Engineer: The target is a glyoxalase from Pseudonocardia: MSGIRRVAGAILAVADQDRMLDFFGRLGFETVTDAEMWPGARWVEVRPPGAETSVVLSAAKDFGRDPDQGYPMTFATDDVAAFAAEARAAGVEVSEPTTEGWGTFVNVTDPEGRQLLVAERT

The starting nanobody, numbered sequentially like the target, is: EVQLVESGGRLVRTGGSLRLSCAASGSTSGVTIAGWFRQAPGKEREVVALISLISGFIWHADFVKGRFTISRDNAKNTVYLQMNSLKPEDTAVYYCAANDSKLKKKYWGQGTQVTVSS

Co-folded model of the target and the binder:
Amino acid sequence: MSGIRRVAGAILAVADQDRMLDFFGRLGFETVTDAEMWPGARWVEVRPPGAETSVVLSAAKDFGRDPDQGYPMTFATDDVAAFAAEARAAGVEVSEPTTEGWGTFVNVTDPEGRQLLVAERT
Amino acid sequence: EVQLVESGGRLVRTGGSLRLSCAASGSTSGVTIAGWFRQAPGKEREVVALISLISGFIWHADFVKGRFTISRDNAKNTVYLQMNSLKPEDTAVYYCAANDSKLKKKYWGQGTQVTVSS
């Protein structure tokens, strides 16, 4: 059996796929899939341009569950200050940059109230 | 245009196993999701399993969870459904489906009959 080579994606259970699509678009993500495979069942995937890992935006109510209360992953950018400025200009709520011993990061608030961490990494 | 051809449906006994194949041909570059649906006599068509051709994420309906597995062979443009622990209520025509996200168009195969005997 071949070894695992990458994380292919992560699932985020959301309340509103359209609002979350718009949110990720404002952060520069591209929509790789948005398809209604059968009535009421919509498959939505986004990812940063050129990335290997996608985020699946799953409609929580369609599977009898509550939306996720947090993100099961963190995000990285080459320049967190520039990212934060651009995201704010696009109307996204972003914290001030914080520098700790491990690095510099911001917290981004999504339209459903979750916070996601974006760290500076090169 | 995308053409989907299912194969592998036949009569099997309860508890048996069967593997369905769905071969795709034509202009498949925009297809990002594929899957299996089924329709039993007198019932509505229902989703069985889906696979993202972008991320490889797999979804299975609750009624087949643990028994059926969807997979793919990108080199052959083929999607499979491995069906284990078959029950009489799995008797249906099984359809392959594919969605082209660029053209916003869904394609269906002609279907393959699966019959599970008591």

Analyst: All structures and binding effects here come from computed predictions of the complex, not from measurements.

Engineer: What does Ile33Trp do in the binder's CDR1?

Analyst: It is predicted to impair binding. Neither the starting design nor this variant settles into a reliable pose, so no contacts explain the difference. The start remains the working design.

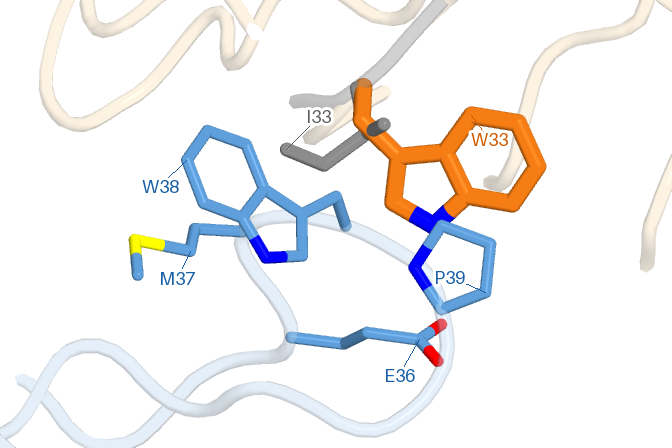
Ile33Trp near target Met37 and Trp38, with the old binder laid onto the new pose, the old side chain gray, the new one orange and target residues blue. The close-ups each come from a single predicted structure, whose polar contacts are dashed; the text counts only contacts that most of the models share.

Engineer: And Phe57His, in CDR2?

Analyst: Predicted binding is about the same. His57 lies against target Ile11, Trp43 and Val56, but the start offers no dependable pose for comparison. Phe57 stays.

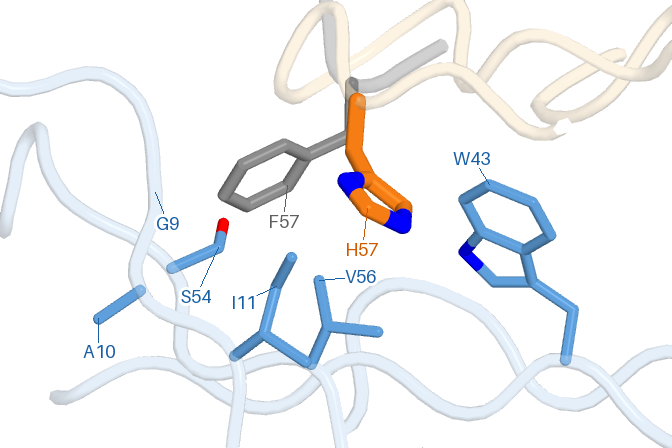
Phe57His with target Ile11, Trp43 and Val56.

Engineer: How does Ser55Tyr fare in the same loop?

Analyst: This substitution is predicted to impair binding and is dropped. It swaps a small side chain for a large ring, but the binder's placement is uncertain with either, leaving the cause open.

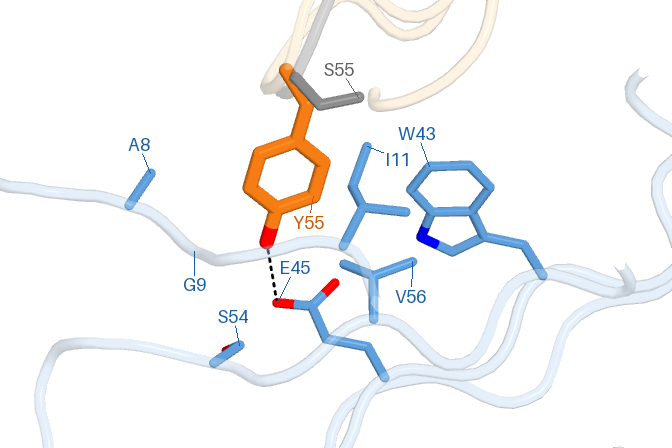
Ser55Tyr near target Trp43, Glu45 and Ser54, with the old binder laid onto the new pose.

Engineer: What about Ser55Thr?

Analyst: It too is predicted to impair binding, so Ser55 stays. Threonine keeps the hydroxyl and adds only a methyl group, but there is no trustworthy pose to show why that matters.

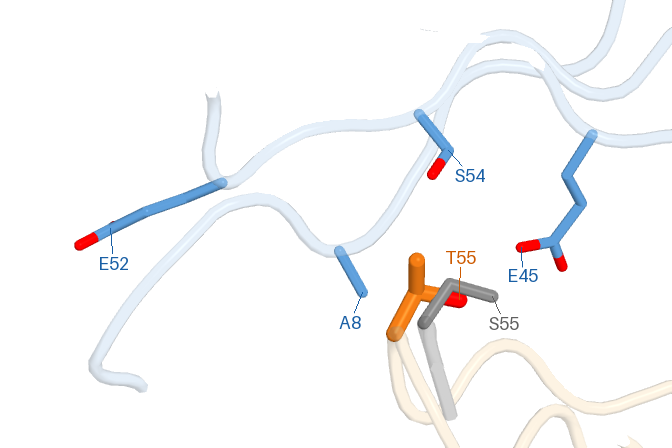
Ser55Thr with target Ala8, Glu45 and Ser54.

Engineer: What happens with Ile54Arg, next door in CDR2?

Analyst: The variant is predicted to impair binding and is set aside. A hydrophobic side chain becomes long and positively charged, though neither pose is certain enough to identify its partners.

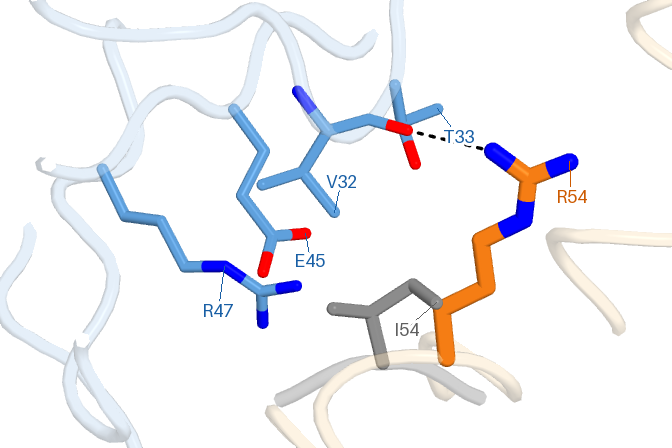
Ile54Arg with target Val32, Glu45 and Arg47.

Engineer: And Asn99Tyr, in CDR3?

Analyst: That is predicted to improve binding greatly. The previously uncertain complex now has a defined pose, with Tyr99 resting on target Ala35 and Met37. An aromatic ring probably covers these nonpolar side chains better than a short, polar amide can. Tyr99 enters the working design.

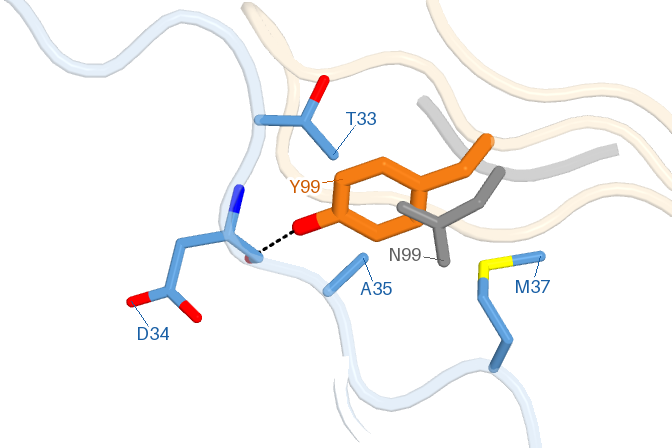
Asn99Tyr with target Ala35 and Met37.

Engineer: With Tyr99 in place, what does Ser55Phe do?

Analyst: It is predicted to impair binding severely. In the working design, Ser55 hydrogen-bonds to target Glu45, whereas with phenylalanine the whole pose becomes unreliable. The ring cannot make that bond and may be too bulky for the site. Ser55 is retained.

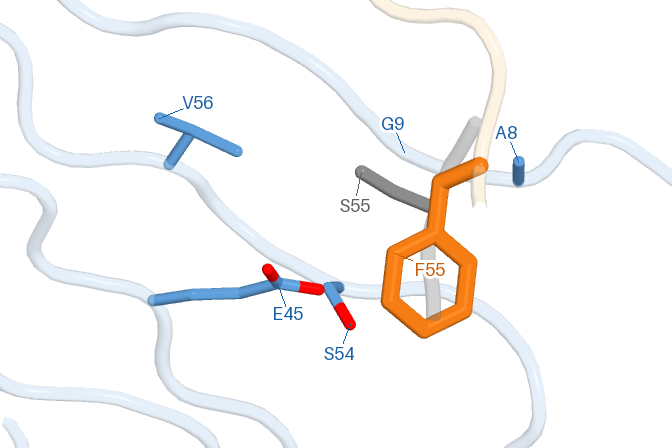
Ser55Phe with target Glu45, Ser54 and Val56.

Engineer: How about Phe57Ile?

Analyst: This one is predicted to improve binding and is carried forward. Ile57 keeps the ring's contacts with target Ile11, Trp43 and Val56 and also reaches Gly9, although binder Ile33 loses touch with target Thr33. A branched aliphatic side chain may fit this hydrophobic patch better than the flat ring of phenylalanine or histidine.

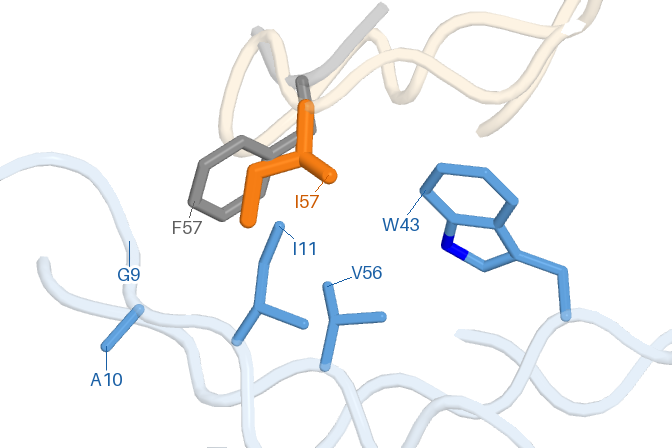
Phe57Ile with target Gly9, Ile11, Trp43 and Val56.

Engineer: What comes of Ile58Ser, also in CDR2?

Analyst: It is predicted to improve binding, and Ser58 joins the working design. Both side chains only graze target Trp43, so direct contact does not explain the gain. Binder Ile33 regains target Thr33, which could reflect a small shift in how the loops sit.

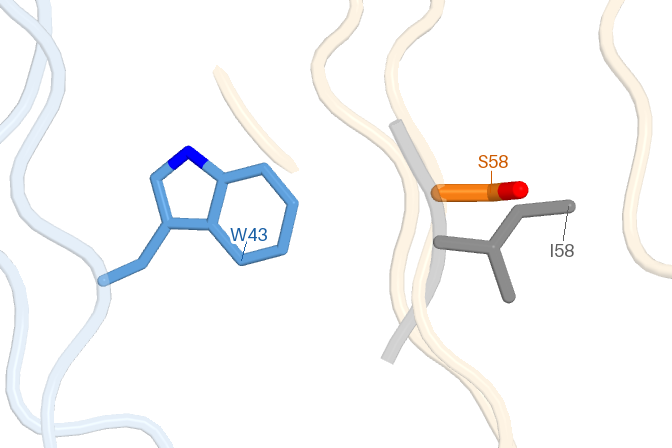
Ile58Ser with target Trp43.

Engineer: What about Ile33Leu+Trp59Ile, spanning CDR1 and CDR2?

Analyst: Together they are predicted to improve binding, and both are kept. Leu33 touches target Thr33, Met37 and Trp43, as isoleucine does. Binder position 59 trades target Trp38 for Ile11 and Trp43 while holding on to Phe63.

Elsewhere, framework Phe37 and Val47 gain contact with target Ala41, while binder Leu50 leaves target Met37 and binder Lys106 loses its hydrogen bond to that residue's backbone. The hydrophobic surfaces may be settling into a better fit, but neither substitution can be credited alone.

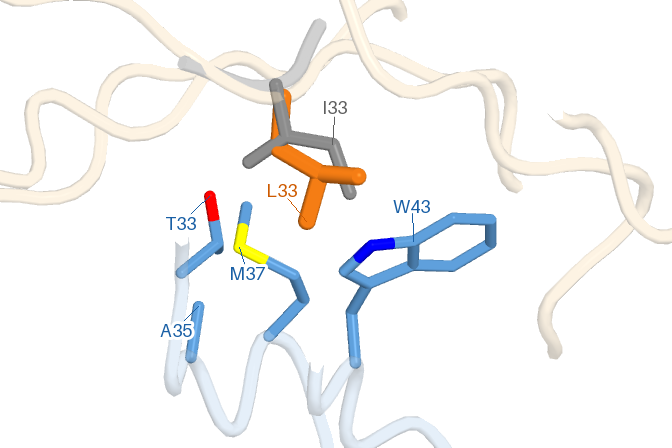
Ile33Leu with target Thr33, Met37 and Trp43.

Engineer: What does Thr32Leu do in CDR1?

Analyst: It is predicted to impair binding. Binder Thr32 hydrogen-bonds to target Thr33, while leucine has no hydroxyl and finds no lasting partner. Hydrogen bonds from binder Ser52 to target Glu45 and from the binder's Arg45 backbone to target Trp38 also disappear. New contacts from binder Val47 and Leu50 to target Phe63 apparently fail to compensate, and Thr32 stays.

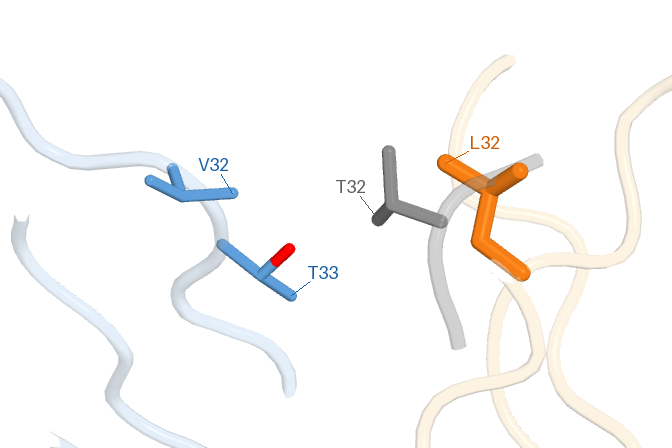
Thr32Leu with target Val32 and Thr33.

Engineer: And Ser52Asp+Ile57Val, both in CDR2?

Analyst: The pair is predicted to impair binding sharply and is not kept. Asp52 still meets target Trp43, but replaces serine's hydrogen bond to target Glu45 with a negative charge beside that carboxylate. Val57 retains target Ile11, Trp43 and Val56, losing Gly9 and Ser54 and gaining Ala8. The binder also loses contacts with target Val32 and Thr33. Charge repulsion is a plausible cause, though the valine's share cannot be separated.

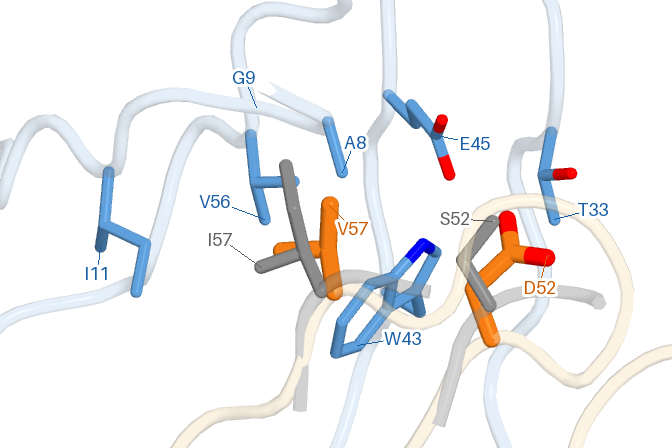
Ser52Asp+Ile57Val with target Ile11, Trp43, Glu45 and Val56.

Engineer: How does Ser101Thr fare in CDR3?

Analyst: It leaves predicted binding essentially unchanged. Either residue merely brushes target Val32 and Thr33, so the added methyl group seems to have little to engage. The working design keeps Ser101.

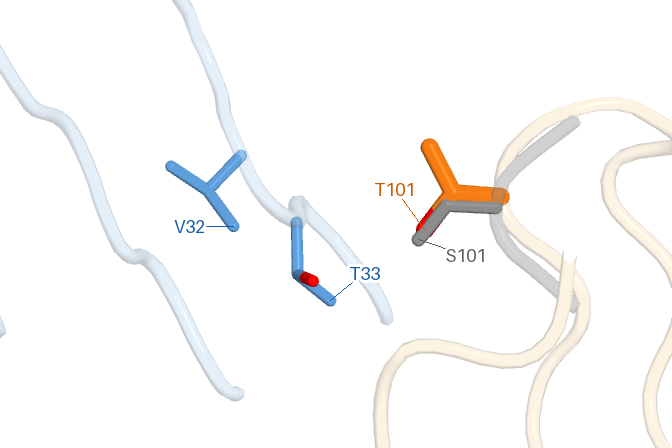
Ser101Thr with target Val32 and Thr33.

Engineer: What happens with Ser55Gly?

Analyst: Glycine is predicted to impair binding and is passed over. It still hydrogen-bonds to target Glu45, through its backbone, but losing the hydroxyl or loosening the loop may carry a cost. Since threonine, tyrosine and phenylalanine also fall short in earlier backgrounds, the site seems to favor serine's combination of a hydroxyl and little bulk.

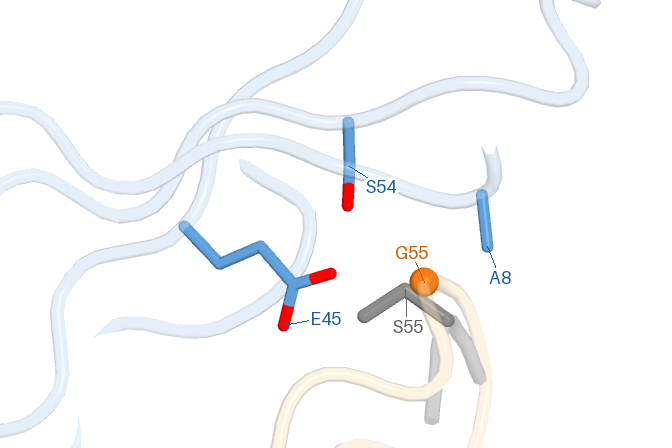
Ser55Gly with target Ala8, Glu45 and Ser54.

Engineer: And Ser101Asp?

Analyst: That substitution is predicted to impair binding, so serine stays. Asp101 remains at the fringe of target Val32 and Thr33 and now also approaches target Asp34. Two nearby acids could explain why it fares worse than neutral threonine, though such faint contact is weak evidence.

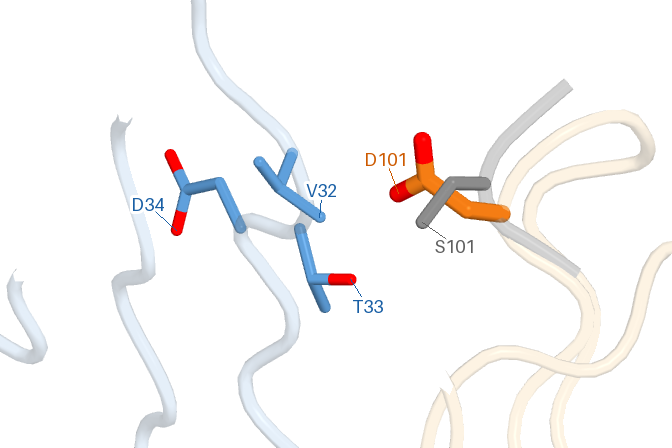
Ser101Asp with target Val32, Thr33 and Asp34.

Engineer: What does Leu33Asp do?

Analyst: It is predicted to impair binding greatly. Asp33 keeps target Trp43 and picks up Ala35, but gives up leucine's contacts with target Thr33 and Met37. The hydrogen bonds from binder Thr32 and Arg45 go too. Placing a carboxylate against this largely nonpolar surface probably strips away its water without offering a polar partner. Leu33 remains.

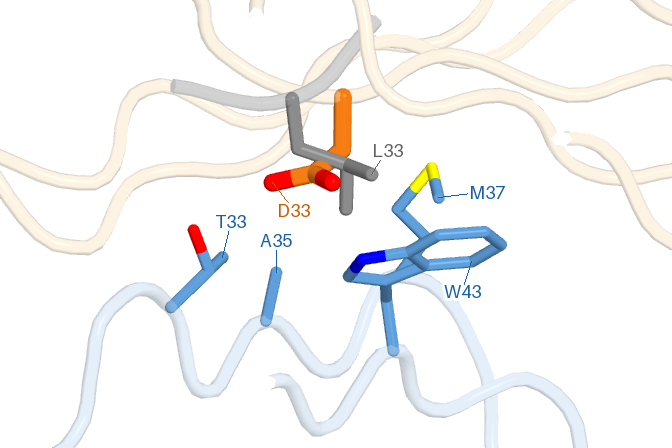
Leu33Asp with target Thr33, Ala35, Met37 and Trp43.

Engineer: How about Ser52Trp?

Analyst: Tryptophan is predicted to impair binding severely and is not adopted. It touches target Thr33 as well as Trp43, but forfeits serine's hydrogen bond to target Glu45. Binder Thr32 and Leu33 both lose target Thr33, suggesting that the large ring displaces them. The missing bond to Glu45 is a feature shared with the Asp52 variant.

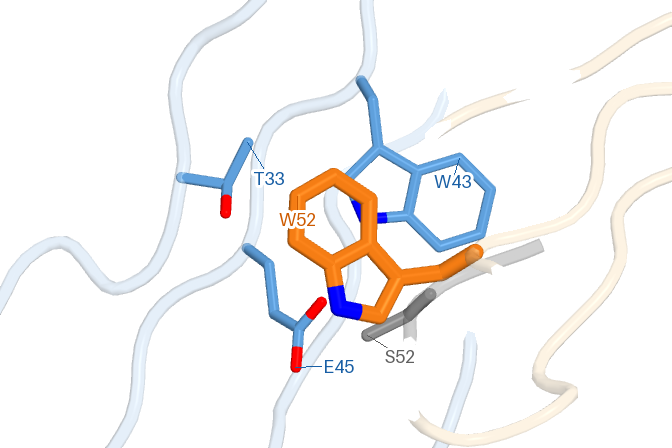
Ser52Trp with target Thr33, Trp43 and Glu45.

Engineer: Which design comes out best overall?

Analyst: The one carrying Ile33Leu+Phe57Ile+Ile58Ser+Trp59Ile+Asn99Tyr, which has a confidently modelled interface and is predicted to bind far better than the start.

Its sequence is: EVQLVESGGRLVRTGGSLRLSCAASGSTSGVTLAGWFRQAPGKEREVVALISLISGISIHADFVKGRFTISRDNAKNTVYLQMNSLKPEDTAVYYCAAYDSKLKKKYWGQGTQVTVSS

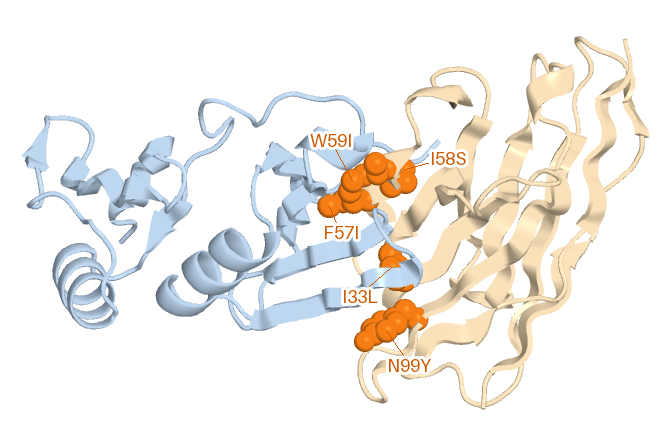
The whole final complex, with the target pale blue, the binder pale orange and the side chains that differ from the start as orange spheres.

Engineer: So what does this target want from a binder?

Analyst: The predictions favor aliphatic side chains around target Trp43. Binder Leu33, Leu50, Ile57 and Ile59 all meet that ring, and the isoleucines extend onto target Ile11, though Leu33 and Ile59 are supported as improvements only together. Tyrosine at binder position 99, over target Ala35 and Met37, gives the largest predicted gain. The framework contributes as well, with Phe37, Arg45 and Trp108 lying against target Trp38.

Around that hydrophobic core, the predictions favor small hydroxyl-bearing residues: binder Ser52 and Ser55 for target Glu45, and binder Thr32 for target Thr33. Serine is also preferred over isoleucine at binder position 58, despite making little contact.

On the binder, they argue against large rings at 33, 52 and 55, against losing the hydroxyl at 32 or 55 and, with no pose to explain it, against arginine at 54. Aspartate is disfavored at 33, where it faces nonpolar surface, at 101 near target Asp34, and probably at 52 beside target Glu45.